The target is a cytosine deaminase from Bacilli, an enzyme of the family that converts cytosine to uracil. The sequence used here may represent just one domain.

Target sequence: MDQFMKRAVELAADTVREGGQPFGAVLVKDGEVITEGANEVHKVYDVSAHAELVAIRKAQEKLQTHDLSGYVMYASGEPCPMCLTAMFYAGLQKAIIVLLWKKRLMLVLGLL

The binding site spans a helix near the target's N-terminus, where charged side chains alternate with nonpolar ones, and a C-terminal helical stretch rich in leucine and basic residues. The binder is a 77-residue miniprotein with an opening loop and three helices.

Starting binder: QPNYRDLSEEEFEEEARRNPRRLAEQALNEGKEILAIKKEVAARRAGEDPAFAAEVARMEREWGPDFDRAEEVLRRQ

In silico complex, binder last:
Amino acid sequence: MDQFMKRAVELAADTVREGGQPFGAVLVKDGEVITEGANEVHKVYDVSAHAELVAIRKAQEKLQTHDLSGYVMYASGEPCPMCLTAMFYAGLQKAIIVLLWKKRLMLVLGLL
Amino acid sequence: QPNYRDLSEEEFEEEARRNPRRLAEQALNEGKEILAIKKEVAARRAGEDPAFAAEVARMEREWGPDFDRAEEVLRRQ
């Protein structure tokens, strides 16, 4: 599990070296990395070229499907609202769980 | 027992009412694990990538109070 988050963070670090924003993502199924994404806004005229959306686009094209349910997204940082919406439409419910540790923590602490 | 990462949002909310301490510990540990990974990558690249190391240091300062608060609440249980 740590290997996938580590890879996402390394992609983010690579992007920072290139002058971009510190965001990386990997999409995983059955213990395998299926696609990777990094922030590409500094390299292309596409304001939506965020790490998560790049990974989603690559996966949907590679797999020829809109449905990524059952896949897990590891993102180095909190997805913006655009990427969260894209993840929702792609069916990535489990990926959101990995990124929502703070929201989940605050919810549960309120019950204690 | 289902893994924290396997729960849908609705399942998480329901389970949180049953096992709040366990889920809080799991969520806290996940945040700490993510920060530890970022620090490891930053340290390995420190001589080559000071901007990333600075970003991770800023994030550690931002997340630290949340970790401290959670640990205090859990200690009182």
């Amino acid at each position: 599990m740590d290997q996938f988050m580590k890879r996402a963070v390394e992609l983010a670090a690579d992007t920072v070296r290139e002058g971009g924003q510190p965001f990386g993502a990997v999409l995983v199924k059955d213990g395998e990395v299926i696609t990777e994404g990094a922030n590409e806004v500094h390299k292309v005229y596409d304001v939506s070229a965020h790490a998560e959306l790049v990974a989603i686009r690559k996966a949907q094209e590679k797999l020829q499907t809109h449905d990524l349910s059952g896949y897990v997204m590891y993102a180095s940082g909190e997805p913006c609202p655009m990427c969260l919406t894209a993840m929702f439409y792609a069916g990535l419910q489990k990926a959101i769980i990995v990124l929502l540790w703070k929201k989940r923590l605050m919810l549960v602490l309120g019950l204690l | 027992q289902p893994n924290y990462r396997d729960l849908s949002e609705e399942e998480f909310e329901e389970e949180a009412r049953r096992n709040p301490r366990r889920l809080a510990e799991q969520a806290l540990n996940e945040g700490k694990e993510i920060l530890a990974i970022k620090k490891e990558v930053a340290a390995r690249r420190a001589g080559e990538d000071p901007a990333f190391a600075a970003e991770v240091a800023r994030m550690e300062r931002e997340w630290g109070p949340d970790f401290d608060r959670a640990e205090e609440v859990l200690r009182r249980q």

All structures and binding effects described here are computed predictions, and none is an experimental measurement. Each round mutates the running best and is compared with it.

## Round 1: L28M

L28M makes predicted binding much weaker. In the binder's second helix, L28 rests against target L105; with methionine there, no reliable bound arrangement emerges. The site may need leucine's branched shape, but there are no new contacts with which to check this. L28 stays.

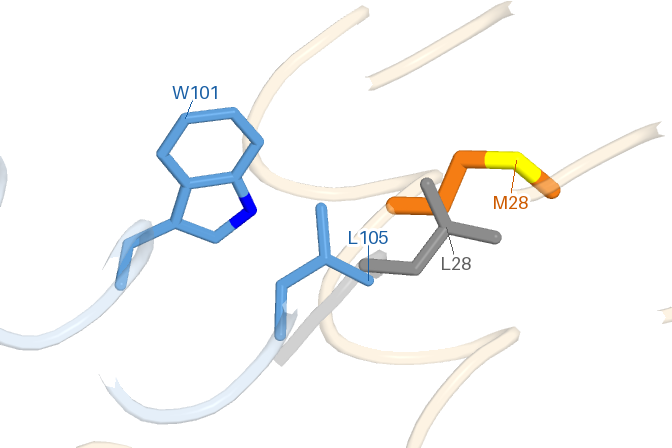
L28M near target W101 and L105, with the old side chain gray, the new one orange and target residues blue. Throughout, dashed lines are the polar contacts of just the one model drawn; the description keeps to bonds found in a majority of the models.

## Round 2: L23M and R44E

With L23M and R44E, both in the second helix, computed binding goes up. Either residue at 23 only grazes target V108. R44 pairs with target E10 but sits near the like charge of target K6; glutamate reverses this, pairing with K6 while lying near E10. K6 may be the more useful partner, although the mutations are not separated here. Both enter the running best.

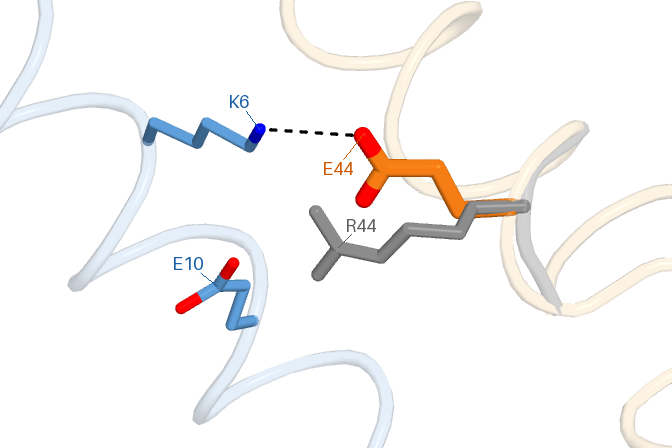
R44E with target K6 and E10.

## Round 3: R69K and V73M

R69K and V73M leave predicted binding about the same. In the third helix, lysine gives up R69's faint contact with target M106, while methionine covers target L109 and L112 just as valine does. That nonpolar patch seems to accept either shape. Neither mutation is kept.

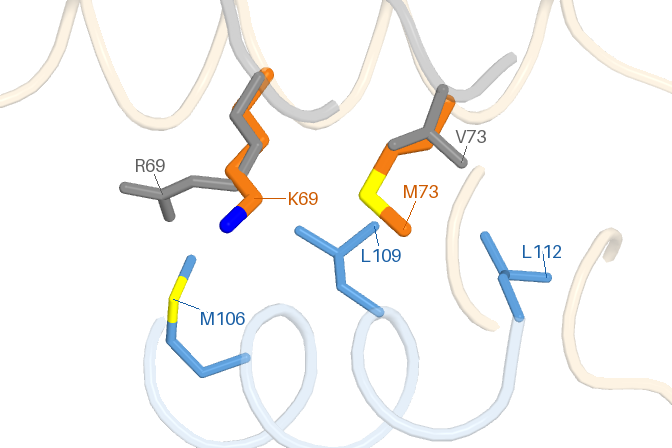
V73M and R69K with target M106, L109 and L112.

## Round 4: D6E

The calculation is essentially indifferent to D6E. D6, in the opening loop, forms a salt bridge with target K94, whereas the longer glutamate merely brushes target I97. The bridge appears dispensable in this setting, but the mutation offers no gain and D6 remains.

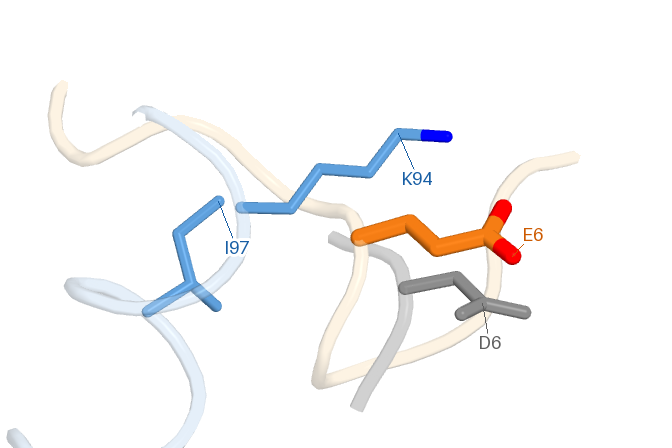
D6E with target K94 and I97.

## Round 5: E48Q and D66W

E48Q with D66W comes out level in the prediction. In the loop after the second helix, glutamine replaces a salt bridge to target R17 with a hydrogen bond involving backbone. In the third helix, tryptophan lies against target K102 and M106 in place of aspartate's bridge to K102, which binder E62 now supplies. These exchanges may balance out. The running best is unchanged.

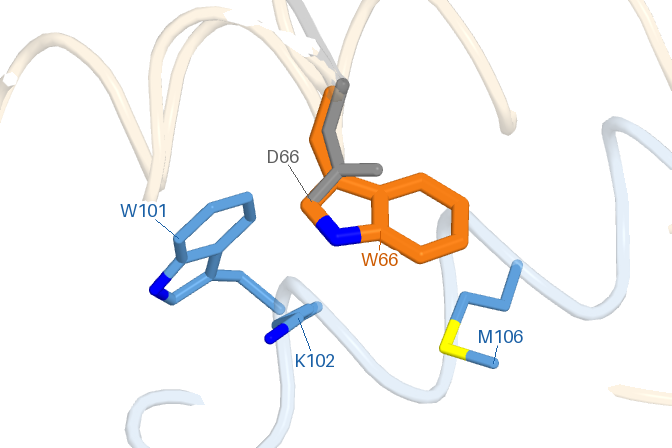
D66W with target W101, K102 and M106.

## Round 6: Y4D, E9K, A16G and A70V

Together, Y4D, E9K, A16G and A70V underperform in silico. Binder Y4 and E9 both lose their hold on target R104, the latter by trading a complementary charge for a like one. G16 no longer leans on target V108, while V70 adds target L109 to its contact with L105. The losses around R104 are a plausible cause, though no single mutation can be blamed. All are discarded.

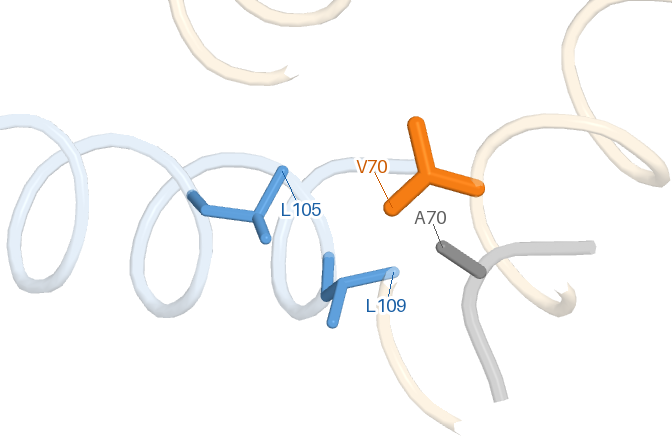
A70V with target L105 and L109.

## Round 7: E48D

Computed binding holds steady with E48D. The shorter acid still makes the salt bridge to target R17, suggesting that this loop can accommodate either length. E48 is retained.

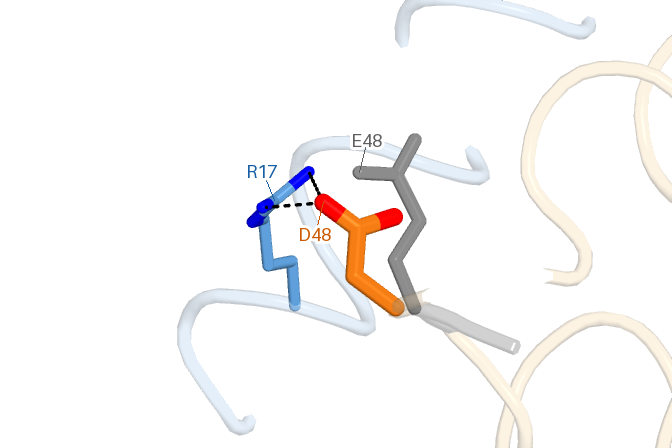
E48D with target R17.

## Round 8: I34S and K38Y

The second-helix mutations I34S and K38Y are favored by the calculation. Serine keeps isoleucine's contact with target V98 and adds a hydrogen bond to its backbone. Tyrosine gives up lysine's hydrogen bond to the backbone of target S76, but contacts target L99 as well as V9 and V98. An aromatic ring plausibly suits these nonpolar neighbors better than a charged chain. The pair is carried forward, with the credit shared.

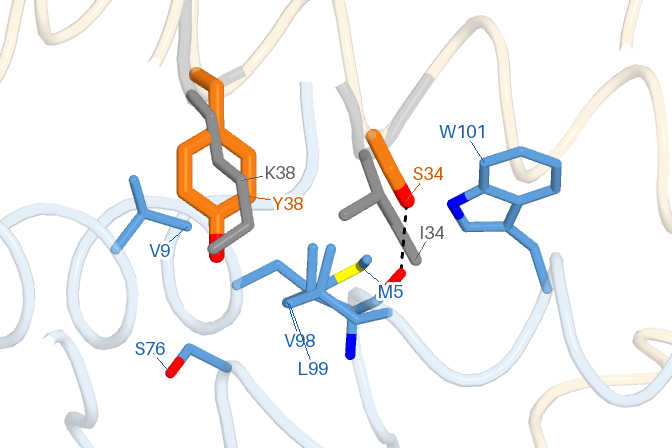
K38Y and I34S with target M5, V9, S76, V98, L99 and W101.

## Round 9: D6Y and E33Q

Predicted binding is weaker with D6Y and E33Q. Y6 loses the bridge to target K94, and Q33, in the second helix, loses a marginal contact with target D2. Binder Y4 and L7 also drop their backbone hydrogen bonds to target R104. Since D6E loses the K94 bridge without penalty, wider disturbance of the loop is the likelier explanation. Neither mutation is adopted.

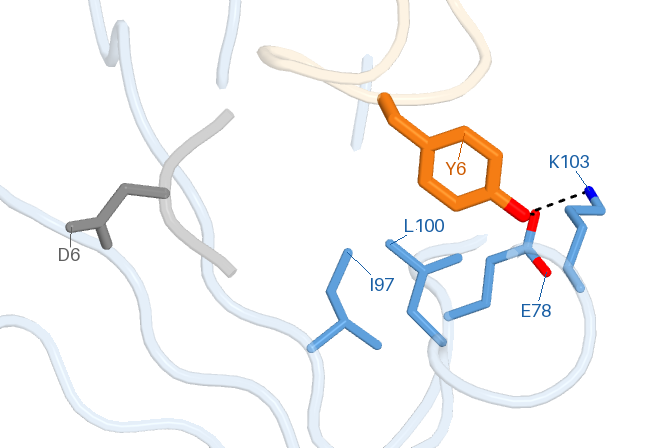
D6Y with target E78, I97, L100 and K103, the old binder laid onto the new pose.

## Round 10: Y38G

Y38G sends computed binding sharply down. Of tyrosine's contacts with target V9, V98 and L99, only a trace of the first survives. This single mutation supports a need for bulk at 38, although glycine may also destabilize the helix. Y38 stays.

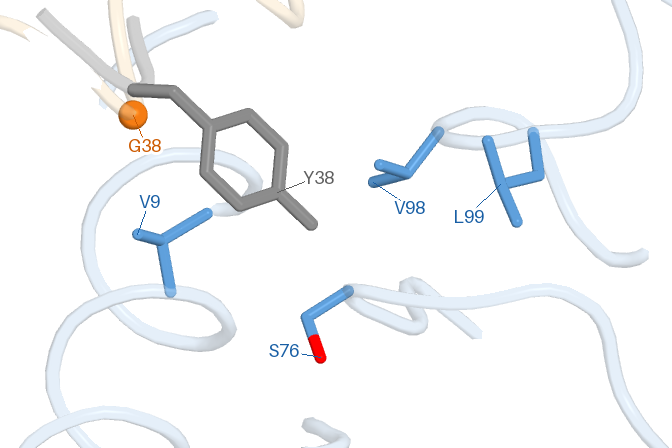
Y38G with target V9, S76, V98 and L99.

## Round 11: E44Y

E44Y comes out behind in the prediction. Tyrosine lies against target E10 and hydrogen-bonds to it, but the salt bridge to target K6 is gone. As with the original arginine, engaging E10 seems a poor substitute for pairing with K6. The running best keeps E44.

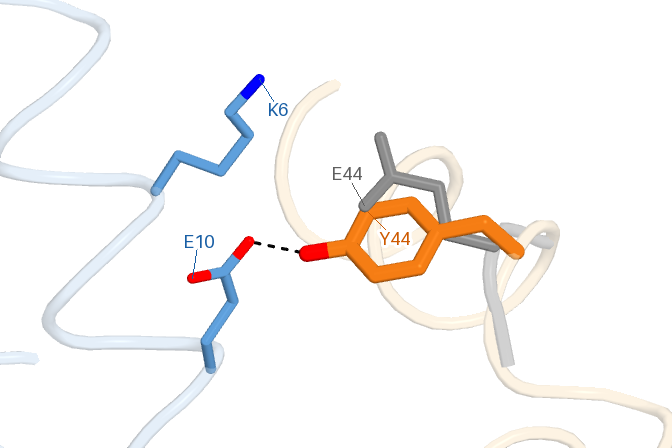
E44Y with target K6 and E10.

## Round 12: L7D, A27V, R45Y and A70V

The calculation disfavors the combination of L7D, A27V, R45Y and A70V. D7 loses the backbone hydrogen bond to target R104, as does nearby binder Y4. At the end of the second helix, Y45 touches target R17 but abandons arginine's bridge to target D14 and hydrogen bond to the E10 backbone. V27 reaches target W101 and R104 as well as L105, while V70 keeps alanine's partners. Lost polar contacts may outweigh the added packing, but the effects cannot be separated. The set is dropped.

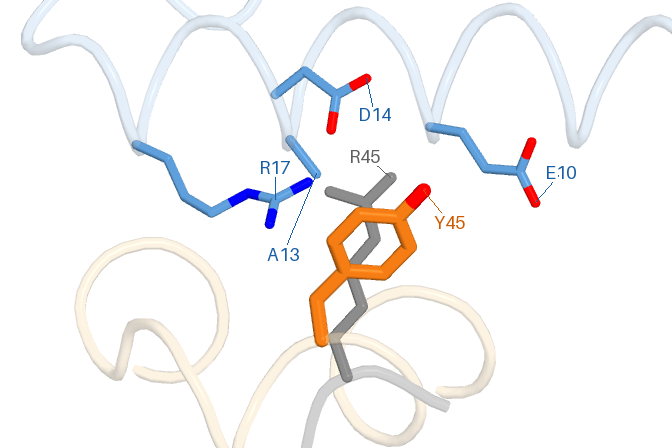
R45Y with target E10, A13, D14 and R17.

## Round 13: F12M

F12M underperforms in silico. In the first helix, F12 lies against target R104 and V108; methionine keeps R104 but exchanges V108 for target K103. Binder Y4 again loses its hydrogen bond to R104. The flat, rigid ring may help hold this end of the binder in position, and it is retained.

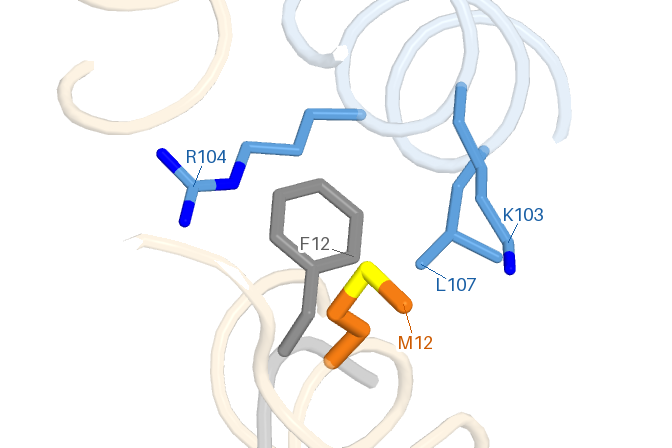
F12M with target K103, R104 and L107, the old binder laid onto the new pose.

## Round 14: R21V

R21V makes no appreciable difference to predicted binding. Both side chains, early in the second helix, only skim target L112, so their different chemistry probably has little chance to matter. R21 remains.

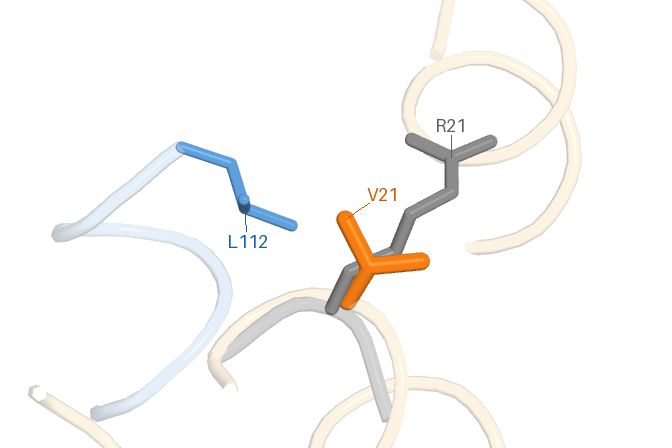
R21V with target L112.

## Round 15: V41A

With V41A, the design falls far behind in the prediction. From the second helix, V41 nestles among target K6, V9 and E10, whereas alanine scarcely reaches V9. Removing two methyl groups probably leaves a gap against the target helix. V41 is kept.

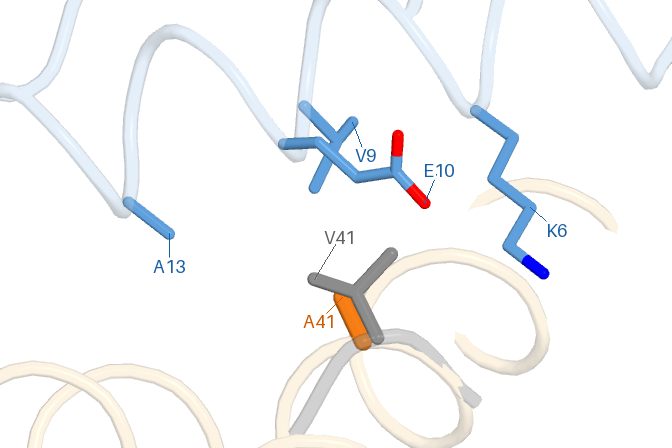
V41A with target K6, V9, E10 and A13.

## Round 16: E44K

Computed binding goes down with E44K. Lysine loses the bridge to target K6 and forms no lasting contact, even with target E10. Of the four residues tried at 44, only glutamate complements K6, which may explain why it is preferred. It stays in the running best.

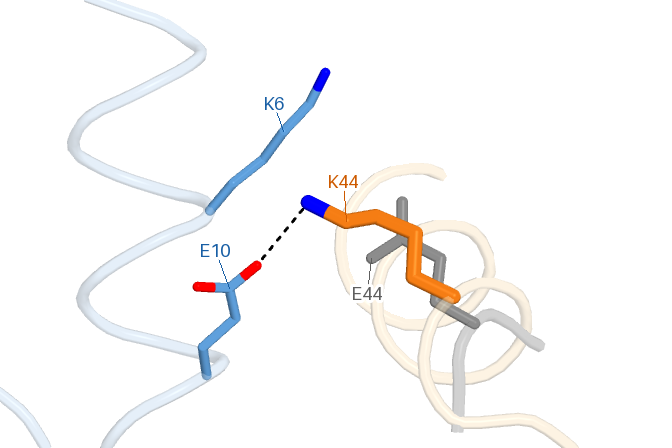
E44K with target K6 and E10.

## Round 17: F52I

F52I outperforms the running best in silico. In the third helix, either side chain contacts target A13, so the local contacts do not explain the gain. Elsewhere, binder R5 gains a bridge to target D2 and binder E9 meets target L100, while some other contacts lapse. F52I is carried forward.

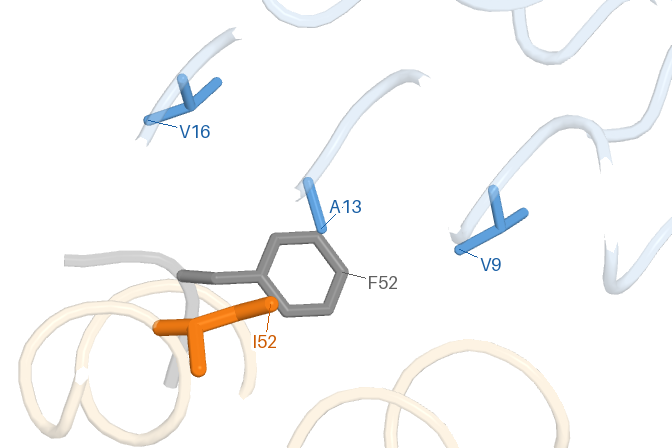
F52I with target V9, A13 and V16.

## Round 18: L7M, D49N, I52F and E55M

Predicted binding is stronger with L7M, D49N, I52F and E55M. M7 preserves the backbone hydrogen bond to target R104. In the loop, N49 stays against target R17 and adds a hydrogen bond to the backbone of target A13. The restored F52 covers target A13 and V16, and in the same helix M55 meets target P22, where glutamate had no stable partner. Closer nonpolar packing may contribute, but phenylalanine's return in company does not show that it beats isoleucine. All four are kept.

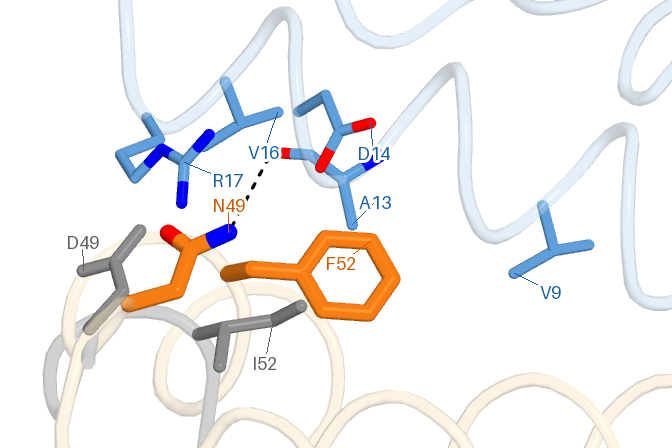
D49N and I52F with target V9, A13, D14, V16 and R17.

## Round 19: M7F and E40R

M7F with E40R is strongly disfavored by the calculation. F7 lies against target L84, M87 and A95 and loses the backbone hydrogen bond to target R104. In the second helix, R40 still touches target K6 but replaces a salt bridge with like charges. Either a displaced loop or repulsion could be responsible, and neither mutation is kept.

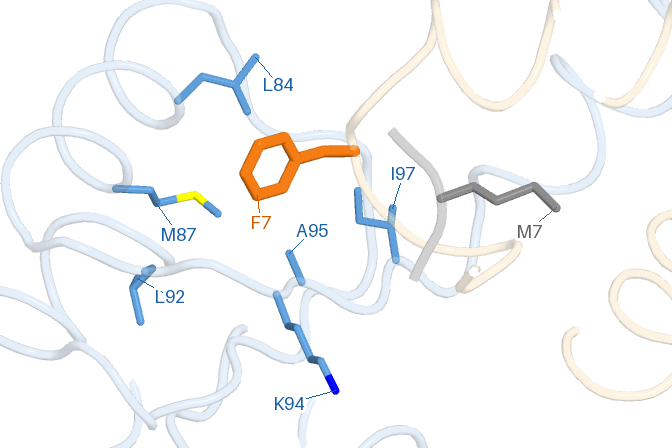
M7F with target L84, M87, L92, K94, A95 and I97, the old binder laid onto the new pose.

## The resulting design

The best design overall comes from round 18 and differs from the start by L7M, L23M, I34S, K38Y, R44E, D49N and E55M. Its predicted binding is much stronger than the starting binder's, and its interface is modelled with confidence.

Final binder: QPNYRDMSEEEFEEEARRNPRRMAEQALNEGKESLAIYKEVAAERAGENPAFAAMVARMEREWGPDFDRAEEVLRRQ

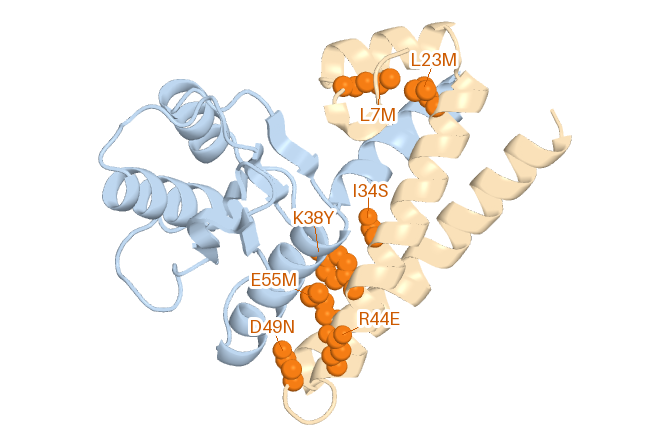
The whole final complex, with the target pale blue, the binder pale orange and side chains that differ from the start as orange spheres.

## What the target wants

The predictions favor a well-filled nonpolar interface along the binder's second helix: leucine at 28, which starts against target L105, a bulky side chain such as tyrosine at 38 against target V9, V98 and L99, and valine at 41 against the target's N-terminal helix. Around these, they favor an acid at 44 facing target K6 and phenylalanine at 12 beside target R104.

Combined mutations give less certain support for an acid at 40, for S34 and N49 hydrogen-bonding to the target backbone, and for methionine at 55 against target P22. Binder position 52 accepts either nonpolar residue tried, and positions 21, 48 and 73 appear tolerant.

The calculations argue against shrinking binder residues 38 or 41, putting methionine at 12 or 28, and placing positive charge opposite target K6. They also favor leaving the opening loop's backbone hydrogen bonds to target R104 intact, since designs that lose them consistently come out behind.